# Refining an antibody against a RelE/ParE family toxin

The target is a bacterial RelE/ParE family toxin from a type II toxin-antitoxin system. Its site is a largely helical surface, mixing exposed hydrophobic and acidic side chains, beside strands that carry basic residues.

Target sequence: MRRGVVSKSPQAQLDILDAALFIAEGDPLASDRFVDALTTTFDRLATFPLIGRARPELAPGLRSFPHRTYVIFYRPTPRGVHIVRVLHGARDLPPLLEDL

Starting antibody Fv: VH: EVQLVESGGGLVQPGGSLRLSCATSGYSSSYLLIHWVRQAPGKGLEWVASIVMRDDETNYNQRFKGRFTISLDKSKRTAYLQMNSLRAEDTAVYYCASYRRYVLGYWGQGTLVTVSS VL: DIQMTQSPSSLSASVGDRVTITCRASQSLNDFGDDFLHWYQQKPGKAPKVLISYASSLQSGVPSRFSGSGSGTDFTLTISSLQPEDFATYYCQHSMYIPITFGQGTKVEIK

Co-folded model of the target and the binder:
């Protein structure tokens, strides 16, 4: 099977940075492992774009997939996936997404 | 404390080349976004390029297409801006910047590039 | 690309004046309930300093005389009572898409 392509919105890149820096305050090695695991999860979503939960109530074509205490929001693409956001599950996810 | 320090600016003739460096320190994660932003004398801020330190993802302002290349040395935690085919309008102070909580909150002091005969 | 237009390009004001600077984006900067618009202050010979994030969130250590408002495409920075240290150039900047872009700047000068 061809390797899927992962693309990220600018907001998703900043979400990942913020998460990595937050985790690194406690443990820099845990931060690096978090980013490695997240990258592996993105590659899995790019190979199997429909394994996440459909979220049409939030936005057209949007899907979500849990990753540790975070939730990955993404859309399938012809070549893989586009990562829209990576948000902490204890954050105010409904307020951040309610305006959709 | 996060610190960014630019170096490598100077005087260069039109058509010349110059490599700028942005040394970073104080980050506790390998995931870092670095931007180059320039400012011509008496002018506004202009975004040039960015790179994600961990995965080498690059983005460029198309205005400079083919002339400027951003790169990394991960072991030194240093980003580079290779500037080729320089023109007089490339005369500017070049800043490197990085994010603090979703905004460009960390900036270097800037390094002056002067392109003149 | 998103074009960022500031108005005015420059202004002269006295200490104590109320100053208003506008920024218009060519596309909406709202995504998932957040406006990805930020305001920076720059003094001569210095790097820019962030004042306001997400249109209206005042950064730590920034005086309360600074405020931001607006959403979507139209944004405003207000200085309620101008102080001597506020004479500077102000930039809006979006982080919605690549390329990120800055407004052309608004220079606030002493009258």
């Amino acid at each position: 099977m061809r390797r899927g392509v992962v693309s990220k919105s600018p907001q998703a890149q900043l979400d990942i940075l913020d998460a990595a820096l937050f985790i690194a305050e406690g443990d820099p090695l845990a931060s690096d492992r978090f980013v490695d695991a997240l990258t592996t999860t993105f590659d899995r979503l790019a190979t199997f774009p429909l394994i996440g939960r459909a979220r049409p109530e939030l936005a057209p074509g949007l899907r979500s997939f849990p990753h540790r205490t975070y939730v990955i929001f993404y859309r399938p693409t012809p070549r893989g996936v586009h990562i829209v956001r990576v948000l902490h599950g204890a954050r105010d996810l409904p307020p951040l997404l309610e305006d959709l | 404390e996060v610190q960014l320090v630019e170096s490598g600016g100077g005087l260069v003739q039109p058509g010349g080349s110059l490599r700028l460096s942005c040394a970073t320190s104080g980050y506790s994660s390998s995931y870092l976004l670095i931007h180059w932003v320039r400012q011509a004398p008496g002018k506004g801020l202009e975004w040039v390029a960015s790179i994600v330190m961990r995965d080498d993802e690059t983005n460029y302002n198309q205005r400079f297409k083919g002339r400027f290349t951003i790169s990394l040395d991960k072991s030194k935690r240093t980003a580079y801006l290779q500037m080729n085919s320089l023109r007089a309008e490339d005369t500017a102070v070049y800043y490197c910047a990085s994010y603090r909580r979703y905004v460009l909150g960390y900036w270097g002091q800037g390094t002056l590039v002067t392109v003149s005969s | 690309d998103i074009q960022m237009t500031q108005s005015p390009s420059s202004l002269s004001a006295s200490v104590g004046d109320r100053v208003t600077i506008t920024c218009r984006a060519s596309q909406s900067l709202n995504d998932f309930g957040d406006d990805f618009l930020h305001w920076y202050q720059q003094k001569p010979g210095k790097a820019p300093k962030v004042l306001i994030s997400y249109a209206s969130s005042l950064q730590s250590g920034v005086p309360s005389r600074f405020s931001g408002s607006g959403s979507g495409t139209d944004f405003t920075l207000t200085i309620s009572s101008l102080q001597p240290e506020d004479f500077a150039t102000y930039y809006c900047q979006h982080s919605m898409y690549i390329p990120i872009t800055f407004g052309q700047g608004t220079k606030v000068e002493i009258k």

All structures and binding outcomes here are computational predictions, not experimental measurements. Residues are numbered sequentially along each chain, not by an antibody scheme.

At the start, the heavy chain covers target Leu14, Leu17 and Val35 and pairs with nearby charges, while the light chain meets target Pro10, Gln11 and Arg85. Each variant is built on and compared with the reference, the best design so far.

## 1. Heavy-chain Y31I

What happens to binding in the heavy-chain Y31I variant?

Prediction: It likely goes down. In CDR-H1, Tyr31 lies against target Ile16, Leu17 and Val35. Isoleucine is hydrophobic but may be too short to replace the ring. The variant cannot be placed reliably, so its contacts are unknown.

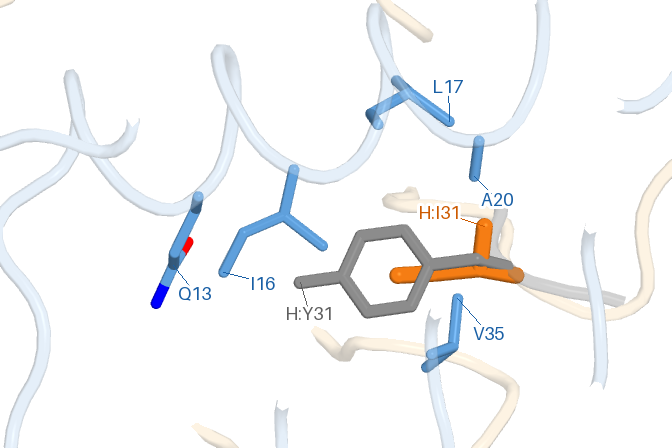
Heavy-chain Y31I near target Ile16, Leu17 and Val35, with the old side chain gray, the new one orange and target residues blue. In every panel, a dashed line is a polar contact in that particular model; only those that persist from model to model count as bonds in the text.

## 2. Heavy-chain Y102K

Would heavy-chain Y102K leave the antibody binding any differently from the reference?

Prediction: Yes, more strongly, and this variant becomes the reference. In CDR-H3, Tyr102 contacts target Leu14, Asp15 and Asp18, hydrogen-bonding to Asp15. Lysine keeps only the Asp18 contact, but its positive charge plausibly suits this acidic patch. Hydrogen bonds also appear from heavy-chain Ser30 to target Asp32 and from light-chain Asp31 to target Gln11 and Arg85.

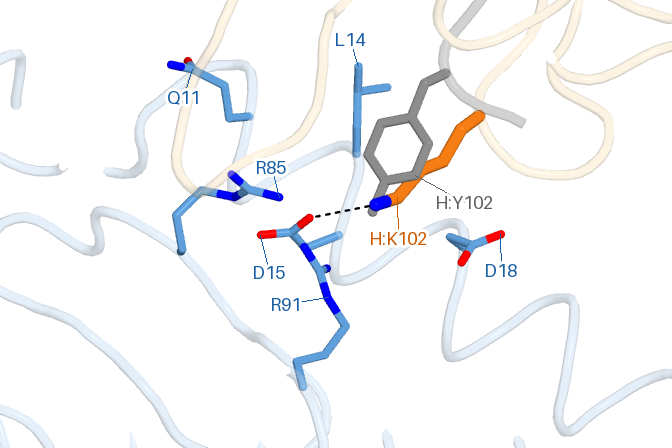
Heavy-chain Y102K with target Leu14, Asp15 and Asp18.

## 3. Heavy-chain S29D

Can the heavy-chain S29D variant out-bind the reference?

Prediction: No, it is expected to fall short. Ser29 in CDR-H1 grazes target Leu21, Ala24, Ser31 and Asp32, whereas aspartate grazes only Leu21. The recently gained hydrogen bonds to target Asp32 and Gln11 disappear. A negative charge near Asp32 may push the loop away.

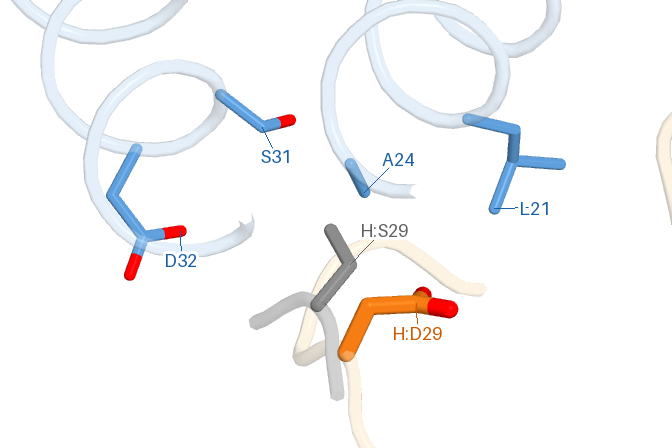
Heavy-chain S29D with target Leu21, Ala24, Ser31 and Asp32.

## 4. Heavy-chain S28D + light-chain F32Y

Does heavy-chain S28D + light-chain F32Y reduce affinity?

Prediction: Yes, computed affinity drops sharply. Heavy-chain Ser28 only skims target Ala24 and Pro28. Light-chain Phe32, in CDR-L1, rests on target Phe73, Arg85 and Leu87, and its backbone hydrogen-bonds to Arg91. A buried hydroxyl or another acid in CDR-H1 could be costly, but the variant has no dependable pose and neither mutation is tested alone.

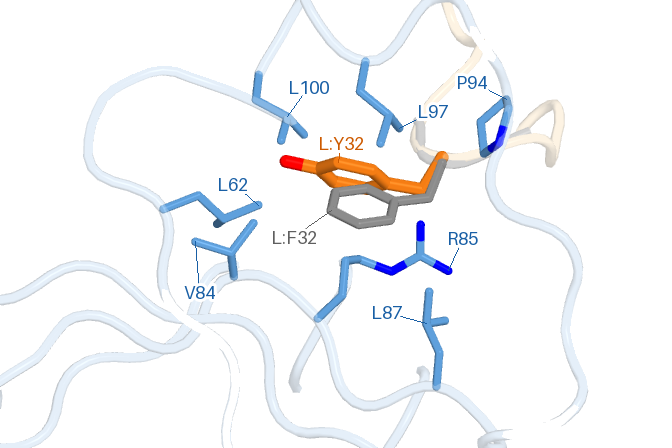
Light-chain F32Y, laid onto the earlier design's pose, with target Val84, Arg85 and Leu87.

## 5. Light-chain S95N

What happens to binding with light-chain S95N?

Prediction: It likely goes up, and the mutation is carried forward. Ser95 in CDR-L3 hardly reaches target Pro10 and Leu14, while the longer asparagine settles against Leu14, perhaps filling a gap. Target Gln11 trades its hydrogen bond with light-chain Asp31 for one with the backbone of light-chain Met96.

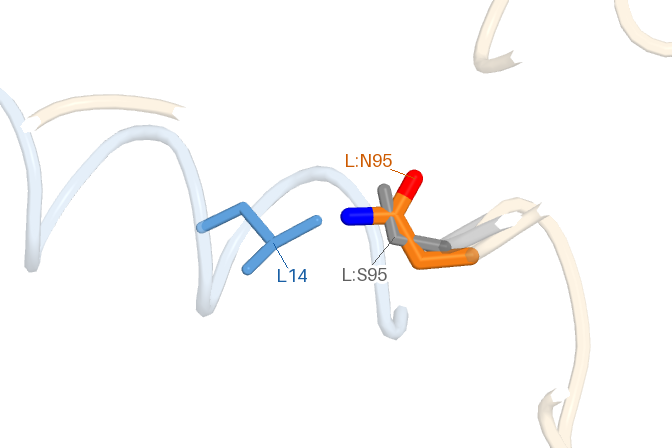
Light-chain S95N beside target Leu14.

## 6. Heavy-chain Y31F + R54L

Would heavy-chain Y31F + R54L make the antibody bind any differently?

Prediction: Yes, more weakly. The ring at position 31 keeps target Ala20 but shifts from Ile16 and Leu17 to Asp32 and Val35. In CDR-H2, Leu54 still touches target Val35 but cannot form arginine's salt bridge to Asp36. Heavy-chain Glu57 also loses its bridge to target Lys8. Either mutation could be responsible.

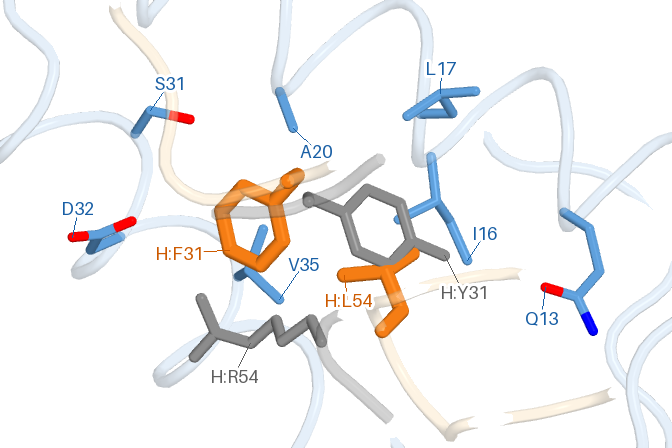
Heavy-chain Y31F + R54L with target Ile16, Leu17, Ala20, Asp32 and Val35.

## 7. Heavy-chain Y31D

Can heavy-chain Y31D bind better than the reference?

Prediction: No, modelled binding is weaker. Aspartate retains target Ala20, gives up Ile16 and Leu17, and brings its charge close to target Asp32. Salt bridges to target Lys8 and Asp18 vanish too. Together with Y31I, this suggests that the position needs a broad ring, with repulsion an added cost here.

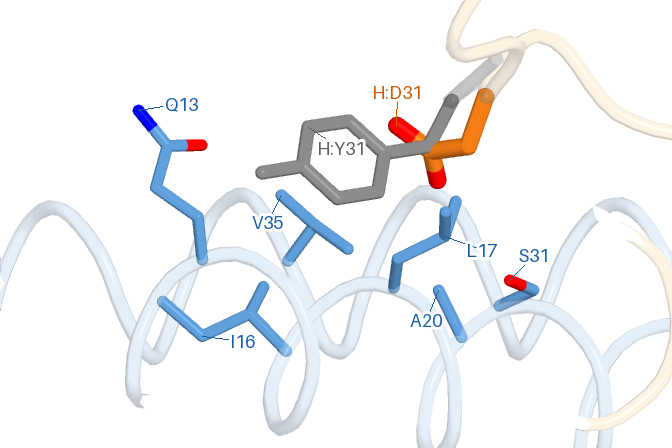
Heavy-chain Y31D with target Ile16, Leu17 and Ala20.

## 8. Heavy-chain R101H

Does heavy-chain R101H reduce affinity for the target?

Prediction: Yes, it is expected to. Arg101 in CDR-H3 forms a salt bridge with target Asp18 and leans on Phe22. Histidine, shorter and mostly neutral, only brushes Asp18, which probably explains the loss.

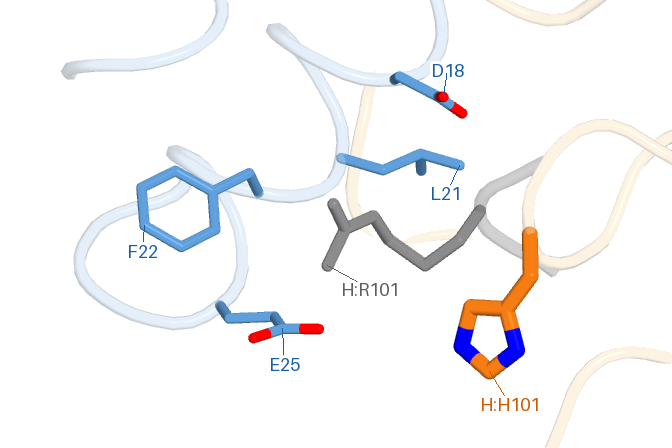
Heavy-chain R101H with target Asp18 and Phe22.

## 9. Heavy-chain R101K

What happens to binding in the heavy-chain R101K variant?

Prediction: It likely goes down. Lysine keeps the charge, yet makes only glancing contact with target Asp18 and Glu25 and leaves Phe22. Charge alone seems insufficient, and arginine's reach and flat guanidinium group may be what both replacements lack.

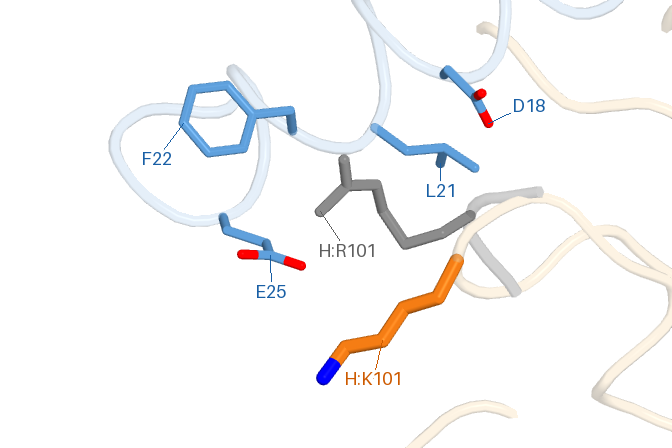
Heavy-chain R101K with target Asp18, Phe22 and Glu25.

## 10. Light-chain F36Q + I98L

Would the light-chain F36Q + I98L variant bind differently from the reference?

Prediction: Yes, far more weakly. Phe36 in CDR-L1 spans target Gln11, Leu14 and Arg85, but glutamine holds only Gln11. In CDR-L3, Leu98 meets target Pro10 more fully than isoleucine does. Elsewhere, heavy-chain Arg101 loses its salt bridge, and heavy-chain Lys102 pairs with target Asp15 while nearing the like-charged Arg85. Losing the ring may matter, though the mutations are not separated.

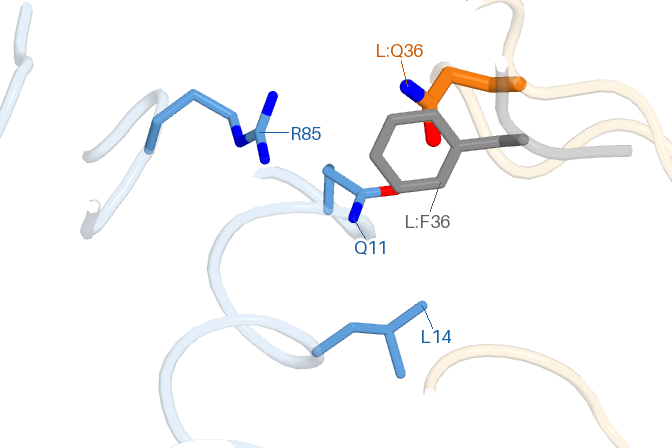
Light-chain F36Q with target Gln11, Leu14 and Arg85.

## 11. Light-chain M96T

Can the light-chain M96T variant out-bind the reference?

Prediction: No, it is expected to fall far short. This CDR-L3 position keeps its backbone hydrogen bond to target Gln11, but the short, branched threonine loses methionine's packing there. Heavy-chain Lys102 again pairs with target Asp15 and approaches Arg85. These modest changes do not fully explain so large a drop.

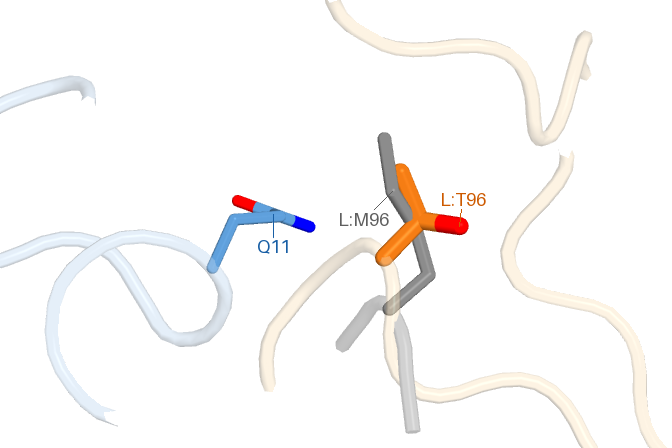
Light-chain M96T beside target Gln11.

## 12. Heavy-chain K102Y + light-chain F36L

Does heavy-chain K102Y + light-chain F36L reduce affinity?

Prediction: Yes, computed affinity falls. Heavy-chain Tyr102 regains target Leu14 and Asp15, while light-chain Leu36 keeps target Gln11 but loses Leu14 and Arg85. Light-chain Asp31 also lets go of target Gln11 and Arg85. Variant 2 suggests that restoring tyrosine contributes, but the share due to F36L is unknown.

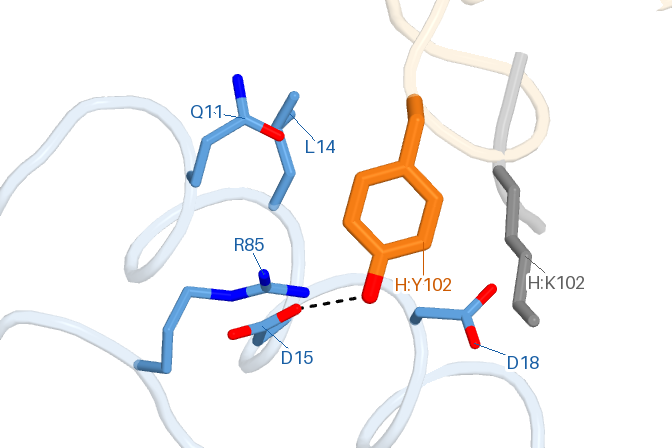
Heavy-chain K102Y with target Leu14, Asp15 and Asp18.

## 13. Heavy-chain E57R + light-chain D34R

What happens to binding with heavy-chain E57R + light-chain D34R?

Prediction: It likely goes down steeply. Heavy-chain Glu57, in CDR-H2, forms a salt bridge with target Lys8 and hydrogen-bonds to Gln13. Light-chain Asp34, in CDR-L1, pairs with target Arg85 and Arg91. Reversing both charges presumably turns attraction into repulsion, although no trustworthy pose emerges and neither mutation is isolated.

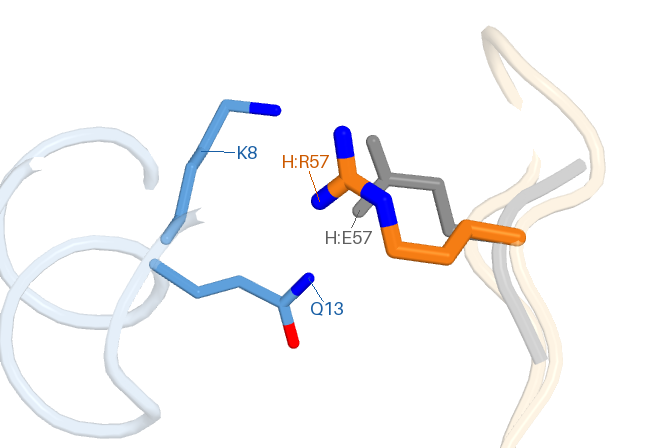
Heavy-chain E57R, laid onto the earlier design's pose, with target Lys8 and Gln13.

## 14. Heavy-chain L33I + light-chain I98W

Would heavy-chain L33I + light-chain I98W leave the antibody binding any differently?

Prediction: Yes, more strongly, and both mutations join the reference. Light-chain Ile98 scarcely reaches target Pro10, whereas tryptophan covers Ser9, Pro10 and Gln13 and hydrogen-bonds to the Lys8 backbone. In CDR-H1, Ile33 keeps target Leu17 and adds Gln13. Heavy-chain Glu57 also engages Lys8 more fully. Together these gains apparently outweigh losses that include the salt bridge from heavy-chain Arg101, but neither mutation can take sole credit.

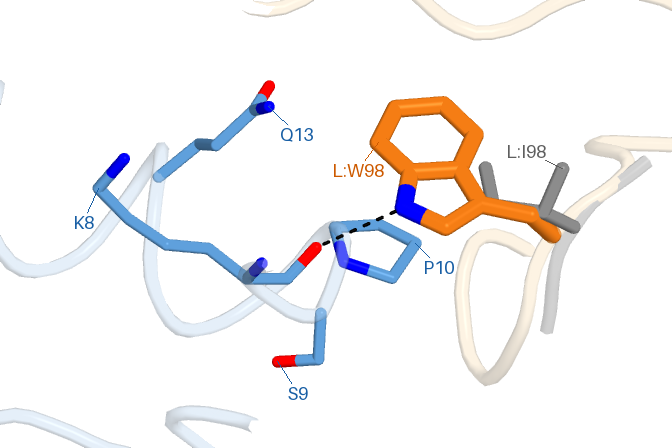
Light-chain I98W, with the old binder laid onto the new pose, beside target Lys8, Ser9, Pro10 and Gln13.

## 15. Heavy-chain Y31D + K102F

Can heavy-chain Y31D + K102F out-bind the reference?

Prediction: No, modelled binding is far weaker. Tyr31 now covers target Gln13, Ile16, Leu17 and Val35, while aspartate meets only Leu17 and Leu21. Phe102 keeps target Asp18 and adds Leu14 but has no positive charge. Hydrogen bonds to target Asp32 and the Lys8 backbone are lost. Y31D is already unfavorable alone, and K102F may add to the cost.

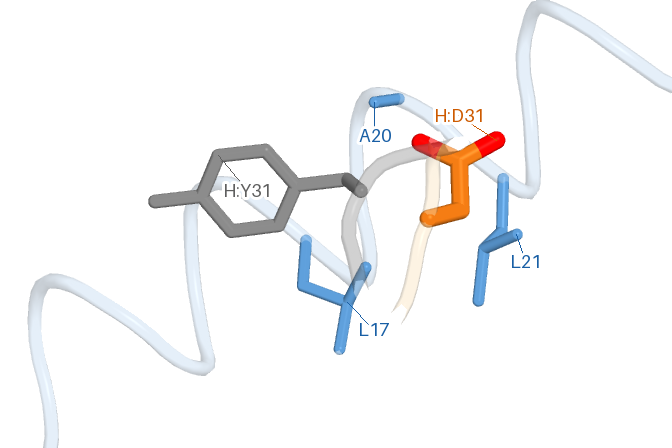
Heavy-chain Y31D, with the old binder laid onto the new pose, beside target Leu17, Ala20 and Leu21.

## 16. Heavy-chain L32Y

Does heavy-chain L32Y reduce affinity?

Prediction: No, computed affinity stays about the same, and the reference is kept. Leu32 in CDR-H1 has no lasting target contact, and tyrosine merely grazes target Leu17, suggesting a peripheral position. A new salt bridge between light-chain Asp31 and target Arg85 brings no evident benefit.

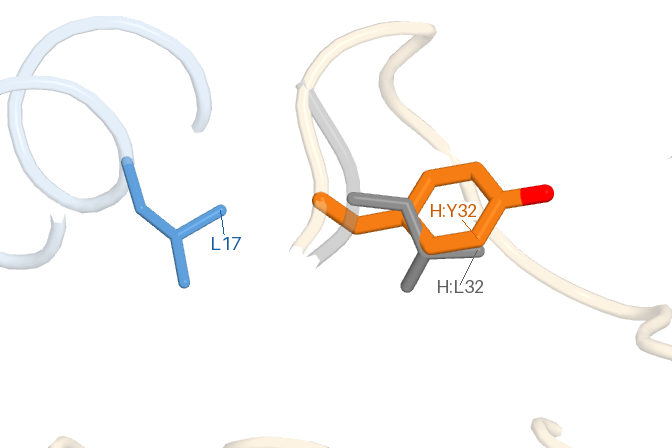
Heavy-chain L32Y beside target Leu17.

## The resulting design and what the target wants

The best design carries heavy-chain L33I + Y102K and light-chain S95N + I98W. It is predicted to bind far better than the start, and its interface is modelled with confidence.

Final sequence: VH: EVQLVESGGGLVQPGGSLRLSCATSGYSSSYLIIHWVRQAPGKGLEWVASIVMRDDETNYNQRFKGRFTISLDKSKRTAYLQMNSLRAEDTAVYYCASYRRKVLGYWGQGTLVTVSS VL: DIQMTQSPSSLSASVGDRVTITCRASQSLNDFGDDFLHWYQQKPGKAPKVLISYASSLQSGVPSRFSGSGSGTDFTLTISSLQPEDFATYYCQHNMYWPITFGQGTKVEIK

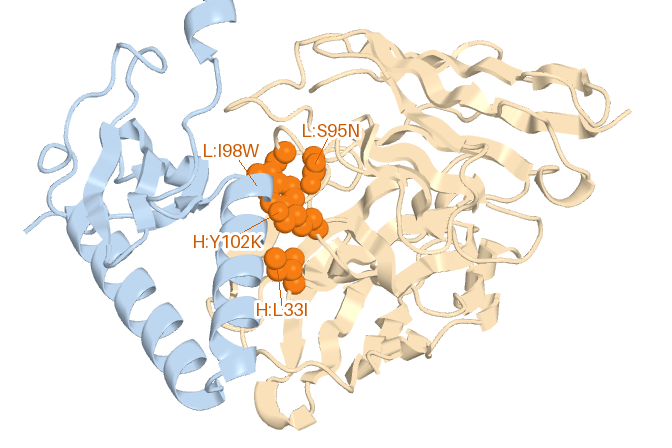
The final complex, with the target pale blue, the binder pale orange and side chains that differ from the start as orange spheres.

The predictions favor aromatic cover over the target's helical face: heavy-chain Tyr31 on Ile16, Leu17 and Val35, and light-chain Phe36 on Gln11. Heavy-chain Tyr99 on target Leu14 and Leu17, and light-chain Phe32 on target Phe73 and Leu87, extend that cover, although only Tyr31 among these is tested alone. Around target residues 8 to 14, the favored choices are light-chain Asn95, the long Met96, and the large Trp98 together with heavy-chain Ile33.

They also favor matched charges. Acidic heavy-chain Asp55 and Glu57 face target Lys8, and light-chain Asp34 faces target Arg91. Basic heavy-chain Arg54 faces target Asp32 and Asp36, and heavy-chain Lys102 lies against target Asp18. At heavy-chain position 101, arginine is preferred to histidine or lysine, although its salt bridge is absent from the final model.

The predictions argue against aspartate at heavy-chain positions 29 and 31, shrinking heavy-chain Tyr31 or light-chain Met96, and reversing the acids that face the target's basic residues. Even a seemingly conservative swap can lower predicted affinity when it sacrifices reach or shape.